# Designing a nanobody against a plastocyanin-like domain

The target is a plastocyanin-like domain-containing protein.

Target sequence: MSMRAFSPSNSTKNIVVSAASQRVNVVNRNSPVTVRIVNNGIATVWLNFGDATVTASLSTSLPIGPGVHEVLTLSPGQDGNLYIAAIAAAATGTIYFTPGEGL

Starting nanobody, numbered sequentially rather than by an antibody scheme: QVQLQESGGGLVQPGGSLRLSCIASGRTSRIAFTGWFRQVPGKERTFVSGIFLSTGRRYYVNSVKGRFTISRDRAKNTVYLQMNSLKPEDTAVYYCAAFLRGSIHFYWGQGTQVTVSS

Backbone model:
């Protein structure tokens, strides 16, 4: 049994990132969730968080650099859904989101 | 939940330097990422630089790499942007933004004007 730093709790979701904003439902949970984010592409990916209408833009979204991972605690909406939207300046690789618990 | 106050903007000649400050108040222990964005009238706000506070990982847009340095003073809840070798194209309103743990939105400051006159 592994030591408990980050414990995945749901399947990994992903976005194949392009210059058009795309989004995915990452988890449905009624409490804050920790998400491990892995950018497996060659360009910075910009993320926004929200409901089923969320979009990402280079103007107000959070950067995740190429080959980088970050772990963030996010609050789902009142219905418990958390969507993440992603965009890059040009098509790049895939960004992955693994909901879990931790640190 | 947090308030952000930028300072340090002003008028400077090309090749000059400025240091911007972003002082945070409120629930500052929840800040996960602090960044600088800039906006030229008639255009969208664009990313300049940012820092993830837990990892210390720093980001820069390519046009400012080697000229701008982001840093922080945890004791003062302040993030700095040292801007060297300033160019007329760096002229903009610079905004500080913070992303908090358990949030899904940025909190924004009021902005500070930087003008690089040729």
């Amino acid at each position: 049994m592994s030591m408990r730093a980050f414990s995945p709790s749901n399947s990994t979701k992903n976005i194949v990132v392009s210059a058009a904003s795309q989004r995915v439902n990452v988890v449905n949970r009624n409490s804050p969730v920790t998400v491990r984010i892995v950018n497996n592409g060659i360009a910075t990916v910009w993320l926004n968080f929200g409901d089923a209408t969320v979009t990402a833009s280079l103007s107000t979204s959070l950067p995740i650099g190429p080959g980088v991972h970050e772990v963030l605690t996010l609050s789902p909406g009142q219905d418990g859904n958390l969507y993440i939207a992603a965009i890059a300046a040009a098509a790049t690789g895939t960004i992955y989101f693994t909901p879990g618990e931790g640190l | 939940q947090v308030q952000l106050q930028e300072s340090g903007g002003g008028l400077v000649q090309p090749g000059g330097s400025l240091r911007l400050s972003c002082i945070a108040s409120g629930r500052t222990s929840r800040i996960a990422f602090t960044g600088w964005f800039r906006q030229v009238p008639g255009k969208e706000r664009t990313f300049v630089s940012g820092i993830f506070l837990s990892t210390g990982r720093r980001y820069y847009v390519n046009s400012v790499k080697g000229r701008f340095t982001i840093s922080r003073d945890r004791a003062k809840n302040t993030v700095y942007l040292q801007m060297n070798s300033l160019k007329p194209e760096d002229t903009a309103v610079y905004y500080c933004a913070a992303f908090l743990r358990g949030s899904i939105h940025f909190y924004w400051g009021q902005g500070t004007q930087v003008t690089v006159s040729s």

All structures and outcomes described here are predicted by computation, not measured in an experiment.

1. What does F99E, in the binder's CDR3, do to the starting design? The mutant ranks far worse than the template, meaning the best design so far. Binder F99 rests against target F49, L62 and L74, a hydrophobic patch on the target's strands. With glutamate there, the complex cannot be modelled reliably. A likely reason is that the charged carboxylate would have to shed water without finding a polar partner.

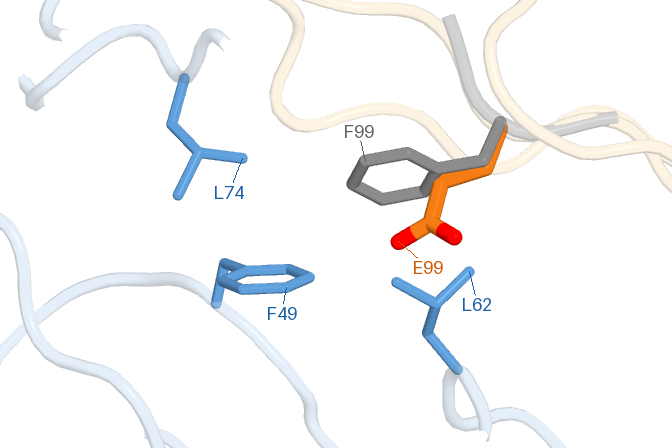
F99E laid onto the earlier design's pose near target F49, L62 and L74, with the old side chain gray, the new one orange and target residues blue. Each close-up shows one of several predicted models, with close polar atoms joined by dashes; only those that persist from model to model count as bonds in the text.

2. How do F52L in CDR2 and F99S in CDR3 fare together? Predicted binding is greatly reduced. In the template, binder F52 lies against target L62 and E70, while F99 covers the hydrophobic patch. Leucine gives up a flat ring, serine is small and polar, and no trustworthy pose emerges. Because both positions change at once, the loss cannot be assigned to either alone.

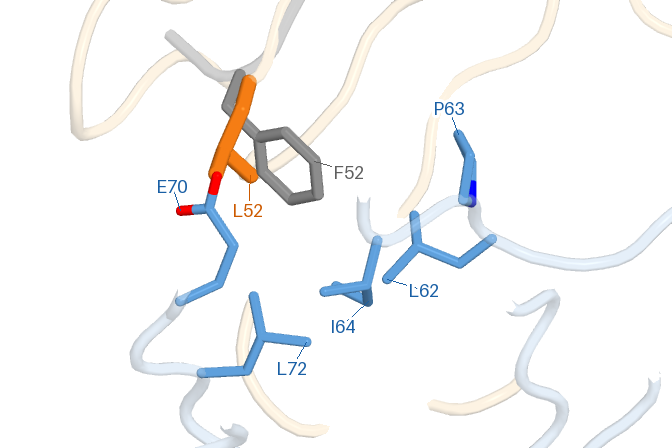
F52L laid onto the earlier design's pose, with target L62, P63, I64, E70 and L72.

3. What about F99N, which puts a neutral amide at position 99? This mutant underperforms badly in silico and has no dependable placement on the target. Asparagine carries no charge, so charge alone cannot account for the results at this position. The common thread seems to be a polar group facing target F49, L62 and L74, whose side chains offer no hydrogen-bond partners.

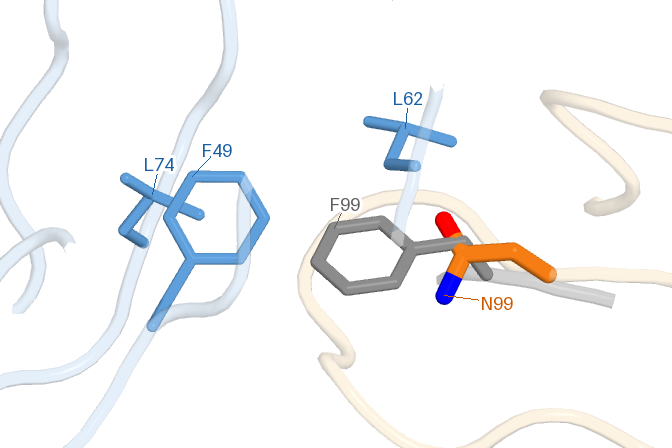
F99N beside target F49, L62 and L74.

4. Further along CDR3, what is the effect of F106T? The mutant is far inferior by the score. Binder F106 touches target L62 in the template, but with threonine the binding pose becomes uncertain. This short, branched side chain may be unable to span the distance to the target.

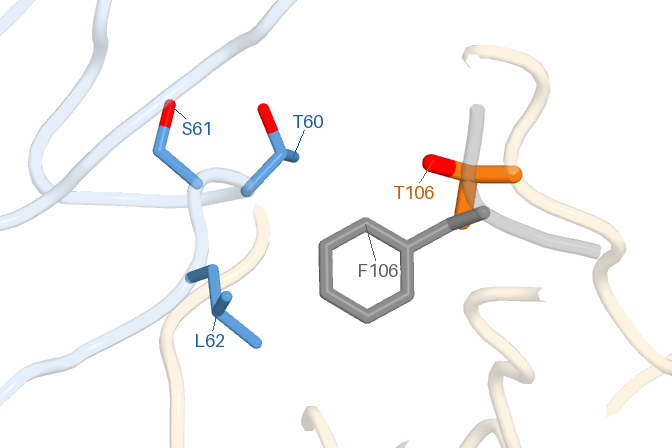
F106T beside target T60, S61 and L62.

5. How does F52I perform as a single substitution in CDR2? It ranks much worse. The template's ring meets target L62 and E70, whereas the isoleucine mutant yields no convincing complex. Isoleucine is also hydrophobic, so shape probably matters here: a side chain that branches close to the backbone cannot present the broad face of a ring.

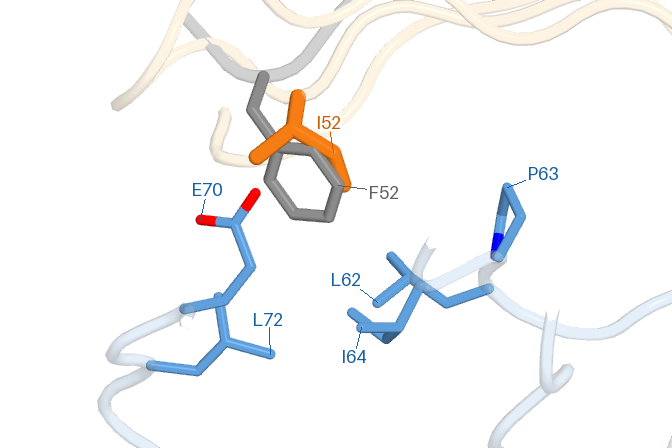
F52I beside target L62, P63, I64, E70 and L72.

6. Returning to position 106, what follows from F106N? Predicted binding is sharply reduced. The phenylalanine that meets target L62 is gone, and again no pose can be trusted. Asparagine and threonine differ in shape, but both are much shorter than phenylalanine, which is consistent with a need for reach.

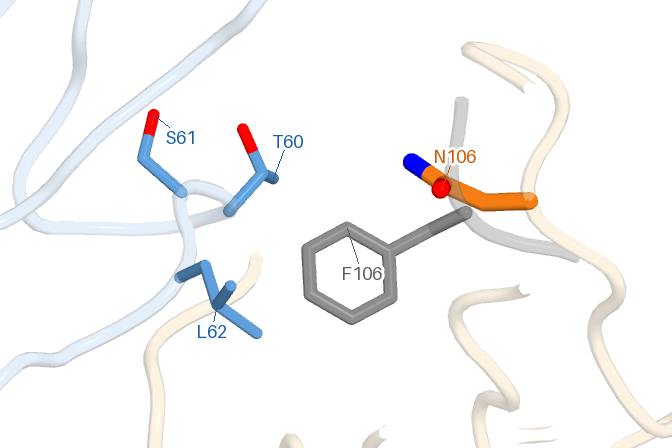
F106N beside target T60, S61 and L62.

7. What happens with A32Q, in CDR1? The mutant outperforms the template in silico and takes its place. Binder A32 has no persistent contact, whereas Q32 lies against target L72 and hydrogen-bonds to the backbone of target T73. Glutamine appears to suit this strand because its carbon stem can rest on a leucine while its amide reaches the main chain. Elsewhere, binder F52 gains contact with L72, and binder T55 both touches and hydrogen-bonds to target E70, although F99 loses L62.

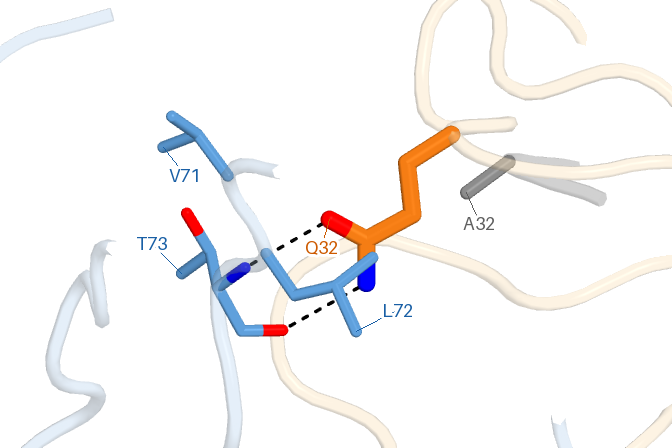
A32Q beside target V71, L72 and T73.

8. With Q32 in place, what does F52Y change? Predicted binding is essentially unchanged, so the template stays. Here binder F52 contacts target L62, P63, I64, E70 and L72. Tyrosine keeps L62, E70 and L72, and trades the packing against P63 and I64 for a hydrogen bond to the P63 backbone. Binder F99 regains L62, while binder T55 loses its packing against E70. The gains and losses seem to cancel.

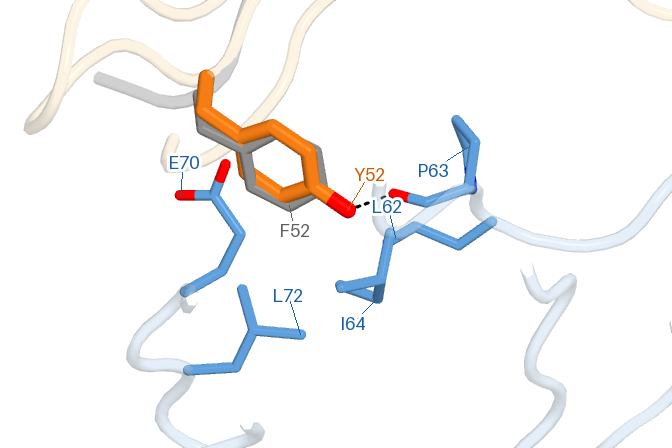
F52Y beside target L62, P63, I64, E70 and L72.

9. And F52V, at the same position? This mutant is greatly inferior by the score. Of the target residues that the ring touches, valine retains only E70. Other contacts also disappear: binder T55 no longer packs against target E70, nor binder Y59 against G65, nor binder F106 against L62. Taken with the isoleucine and tyrosine results, this suggests that a ring at position 52 helps seat the surrounding interface.

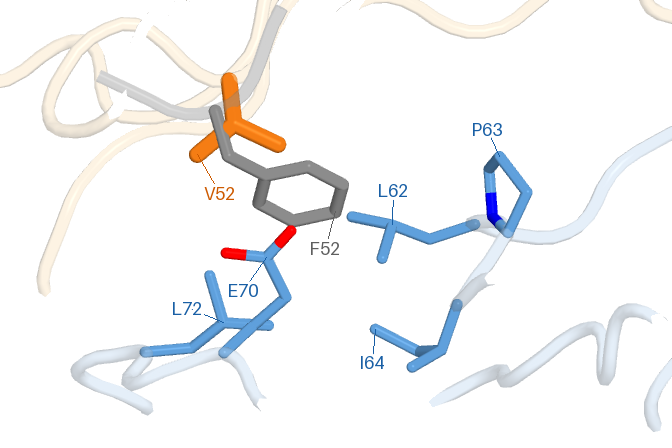
F52V beside target L62, P63, I64, E70 and L72.

10. How does the design respond to Y59D, in CDR2? It ranks far worse. Binder Y59 lies along target P63, I64 and G65, with hydrogen bonds to the G65 backbone and to E70. Aspartate only grazes P63 and G65, and binder F52 loses P63 too. The missing contacts need not be the cause, however. Aspartate also brings a negative charge toward target E70, and repulsion is a plausible explanation.

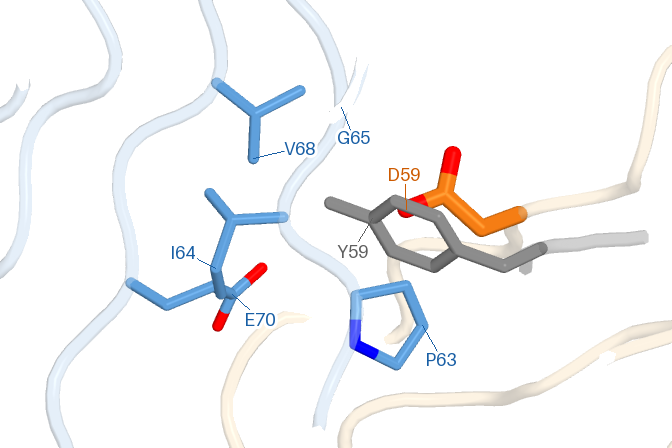
Y59D beside target P63, I64, G65, V68 and E70.

11. What does F106R do in CDR3? Predicted binding is improved, and this mutant, carrying Q32 and R106, becomes the template. The phenylalanine's contact with target L62 gives way to a hydrogen bond between arginine and the backbone of target T60, in a loop. In CDR2, binder T55 now touches target H69, and binder R57 and Y59 pack against E70. Position 106 evidently does not require a ring. Arginine may have the reach that threonine and asparagine lack, though those were tried before Q32 was present.

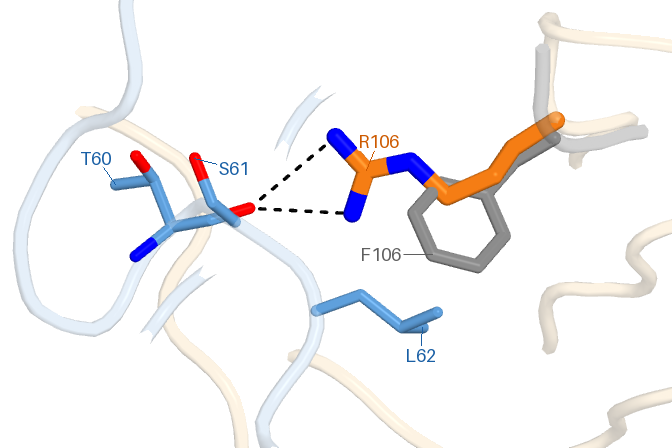
F106R beside target T60, S61 and L62.

12. How does F52Y behave alongside R106? It ranks about level with the template and is not adopted. Tyrosine again hydrogen-bonds to the backbone of target P63. It keeps the phenylalanine's packing against P63, E70 and L72, but gives up L62 and I64. The hydroxyl finds a partner, yet apparently earns only enough to offset the lost nonpolar contact.

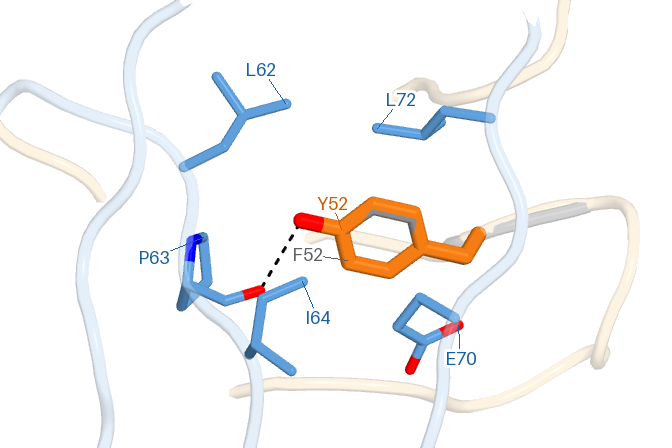
F52Y beside target L62, P63, I64, E70 and L72.

13. What comes of G102F, in CDR3? The mutant underperforms heavily in silico. Binder G102 makes a backbone-to-backbone hydrogen bond with target T73. Phenylalanine preserves it, adds a backbone hydrogen bond to target S75, and packs against target P32 and T73. Binder Q32 and F33 also gain contact with T73 and P63, respectively. Farther away, binder E44 loses target T60, T55 loses H69, and Y59 loses its packing against E70. The bulky ring may shift the whole binder, although the contacts do not clearly explain so large a drop.

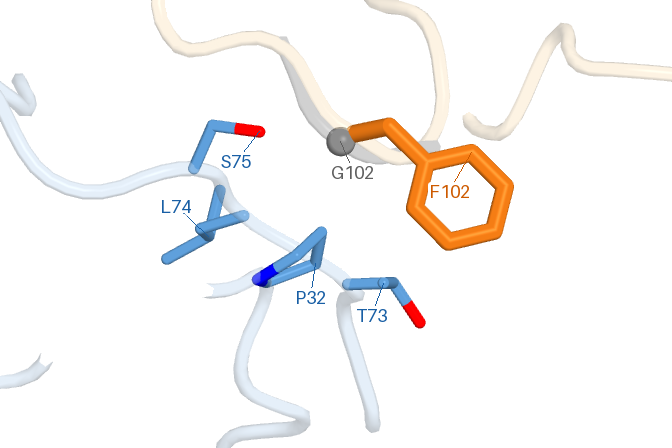
G102F beside target P32, T73, L74 and S75.

14. How do F99L and S103Q, both in CDR3, work as a pair? The mutant is superior by the score, and both substitutions join the template. Binder F99 packs against target F49, L62, L72 and L74, while L99 only brushes F49, L62 and L72. Binder Q103, like the serine before it, makes just glancing contact with target T73, L74 and S75. The visible gain belongs to binder I104, which now reaches L74. Leucine keeps position 99 nonpolar and may leave the loop room to settle, but neither substitution is tested alone, so neither can take the credit.

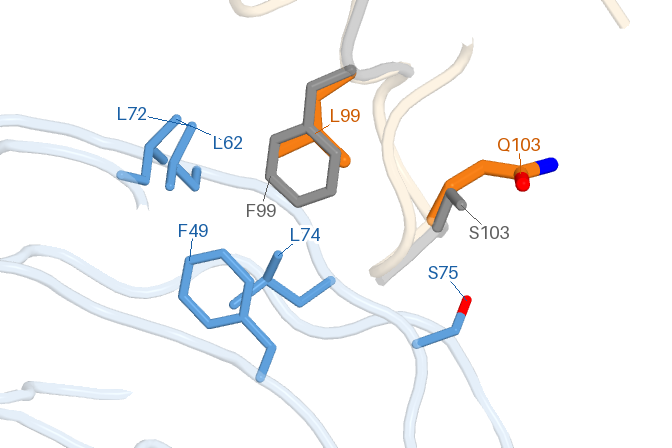
F99L and S103Q beside target F49, L62, L72, L74 and S75.

15. At position 102 again, what is the result of G102T? Predicted binding stays about the same, and glycine is kept. Both residues use their backbones to hydrogen-bond with target T73 and S75, and threonine adds a contact with target P32. Since the hydrogen bonds come from the main chain, a modest side chain seems to be tolerated without adding much, where the larger phenylalanine was costly.

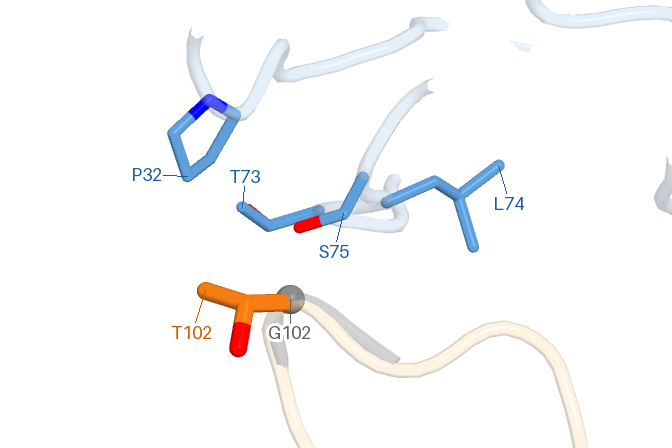
G102T beside target P32, T73, L74 and S75.

16. Now that L99 and Q103 are present, how does F52Y compare? It is neither superior nor inferior by the score, and F52 remains. Tyrosine once more bonds to the backbone of target P63 and packs against P63, E70 and L72, without phenylalanine's contacts to L62 and I64. The same result on different templates suggests that the ring matters and the hydroxyl is optional.

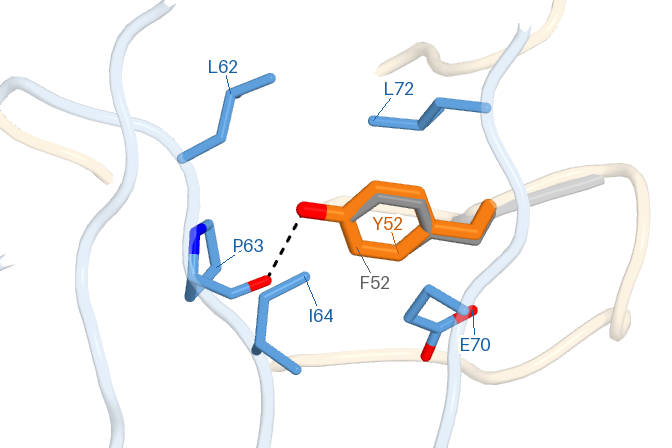
F52Y beside target L62, P63, I64, E70 and L72.

17. What happens with Y59G, which removes this CDR2 side chain altogether? The mutant ranks about the same, and the template keeps Y59. Tyrosine packs against target P63, I64, G65 and E70 and hydrogen-bonds to E70 and the G65 backbone, whereas glycine makes no lasting contact. A new hydrogen bond from binder S54 to the backbone of target V71 may partly compensate. A residue can thus look central and still be dispensable. This points to aspartate itself as the trouble in Y59D, although the templates differ.

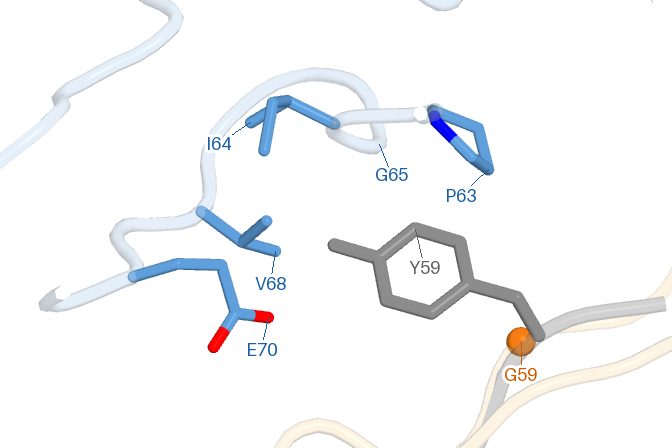
Y59G beside target P63, I64, G65, V68 and E70.

18. Back in CDR1, how does Q32L fare? Predicted binding is strongly reduced, so Q32 stays. Leucine touches target L72 and T73 but cannot make glutamine's hydrogen bond to the T73 backbone. Binder T55 loses target H69, while binder R101 gains a hydrogen bond to the backbone of target L103. Since glutamine outranks both alanine and leucine, its amide probably supplies something that nonpolar contact cannot.

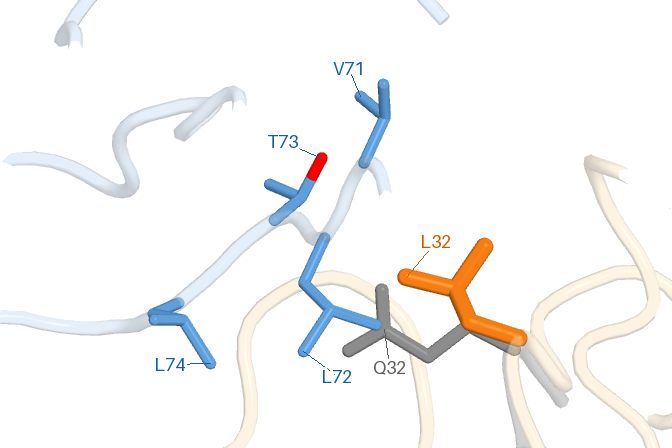
Q32L beside target V71, L72, T73 and L74.

19. What is the effect of F33P, the next position in CDR1? The mutant ranks worse and is set aside. Binder F33 touches target L62, and proline touches both L62 and L72. Binder Q32 also gains contact with target T73, binder F37 reaches T60, and binder R101 hydrogen-bonds to T73, while binder T55 loses H69. These mostly added contacts do not explain the decline. Proline's restriction of the loop backbone is one possible cause.

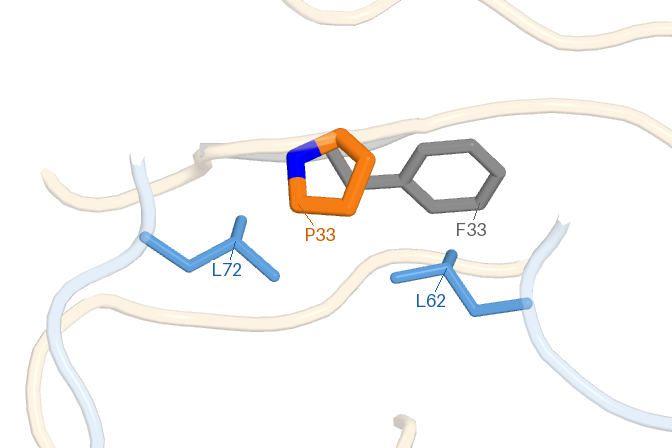
F33P beside target L62 and L72.

The best design overall is the mutant from trial 14, which carries A32Q, F99L, S103Q and F106R. It ranks far better than the starting nanobody, and its interface is predicted with confidence.

Final sequence: QVQLQESGGGLVQPGGSLRLSCIASGRTSRIQFTGWFRQVPGKERTFVSGIFLSTGRRYYVNSVKGRFTISRDRAKNTVYLQMNSLKPEDTAVYYCAALLRGQIHRYWGQGTQVTVSS

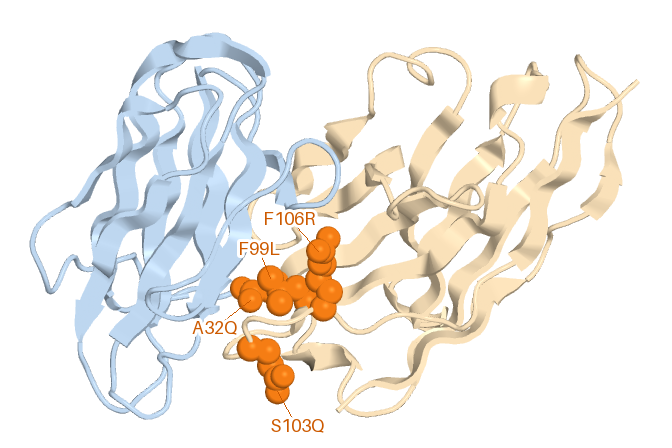
The whole final complex, with the target pale blue, the binder pale orange and the side chains that differ from the start shown as orange spheres.

What does this target want from a binder? The predictions favor nonpolar cover for its strand residues F49, L62, L72 and L74, with hydrogen bonds to the backbone nearby. On the binder, that means an aromatic ring at position 52, either phenylalanine or tyrosine, and a hydrophobic residue at 99, with I104 also covering the patch. Phenylalanine is preferred to proline at 33. Glutamine at 32 and arginine at 106 are favored, reaching the backbone of target T73 and T60, respectively. Position 102 bonds to target T73 and S75 through its own backbone and does best with a small residue, glycine or threonine.

The modelled interface also includes binder T55 and a salt bridge from binder R57 at target E70, and framework F47 against target W46 and P63, though none of these positions is varied. The predictions disfavor polar or acidic residues at 99, isoleucine or valine at 52, short polar side chains at 106, leucine at 32 and a bulky ring at 102. At 59, even glycine is tolerated, but aspartate, which would sit near target E70, is best avoided.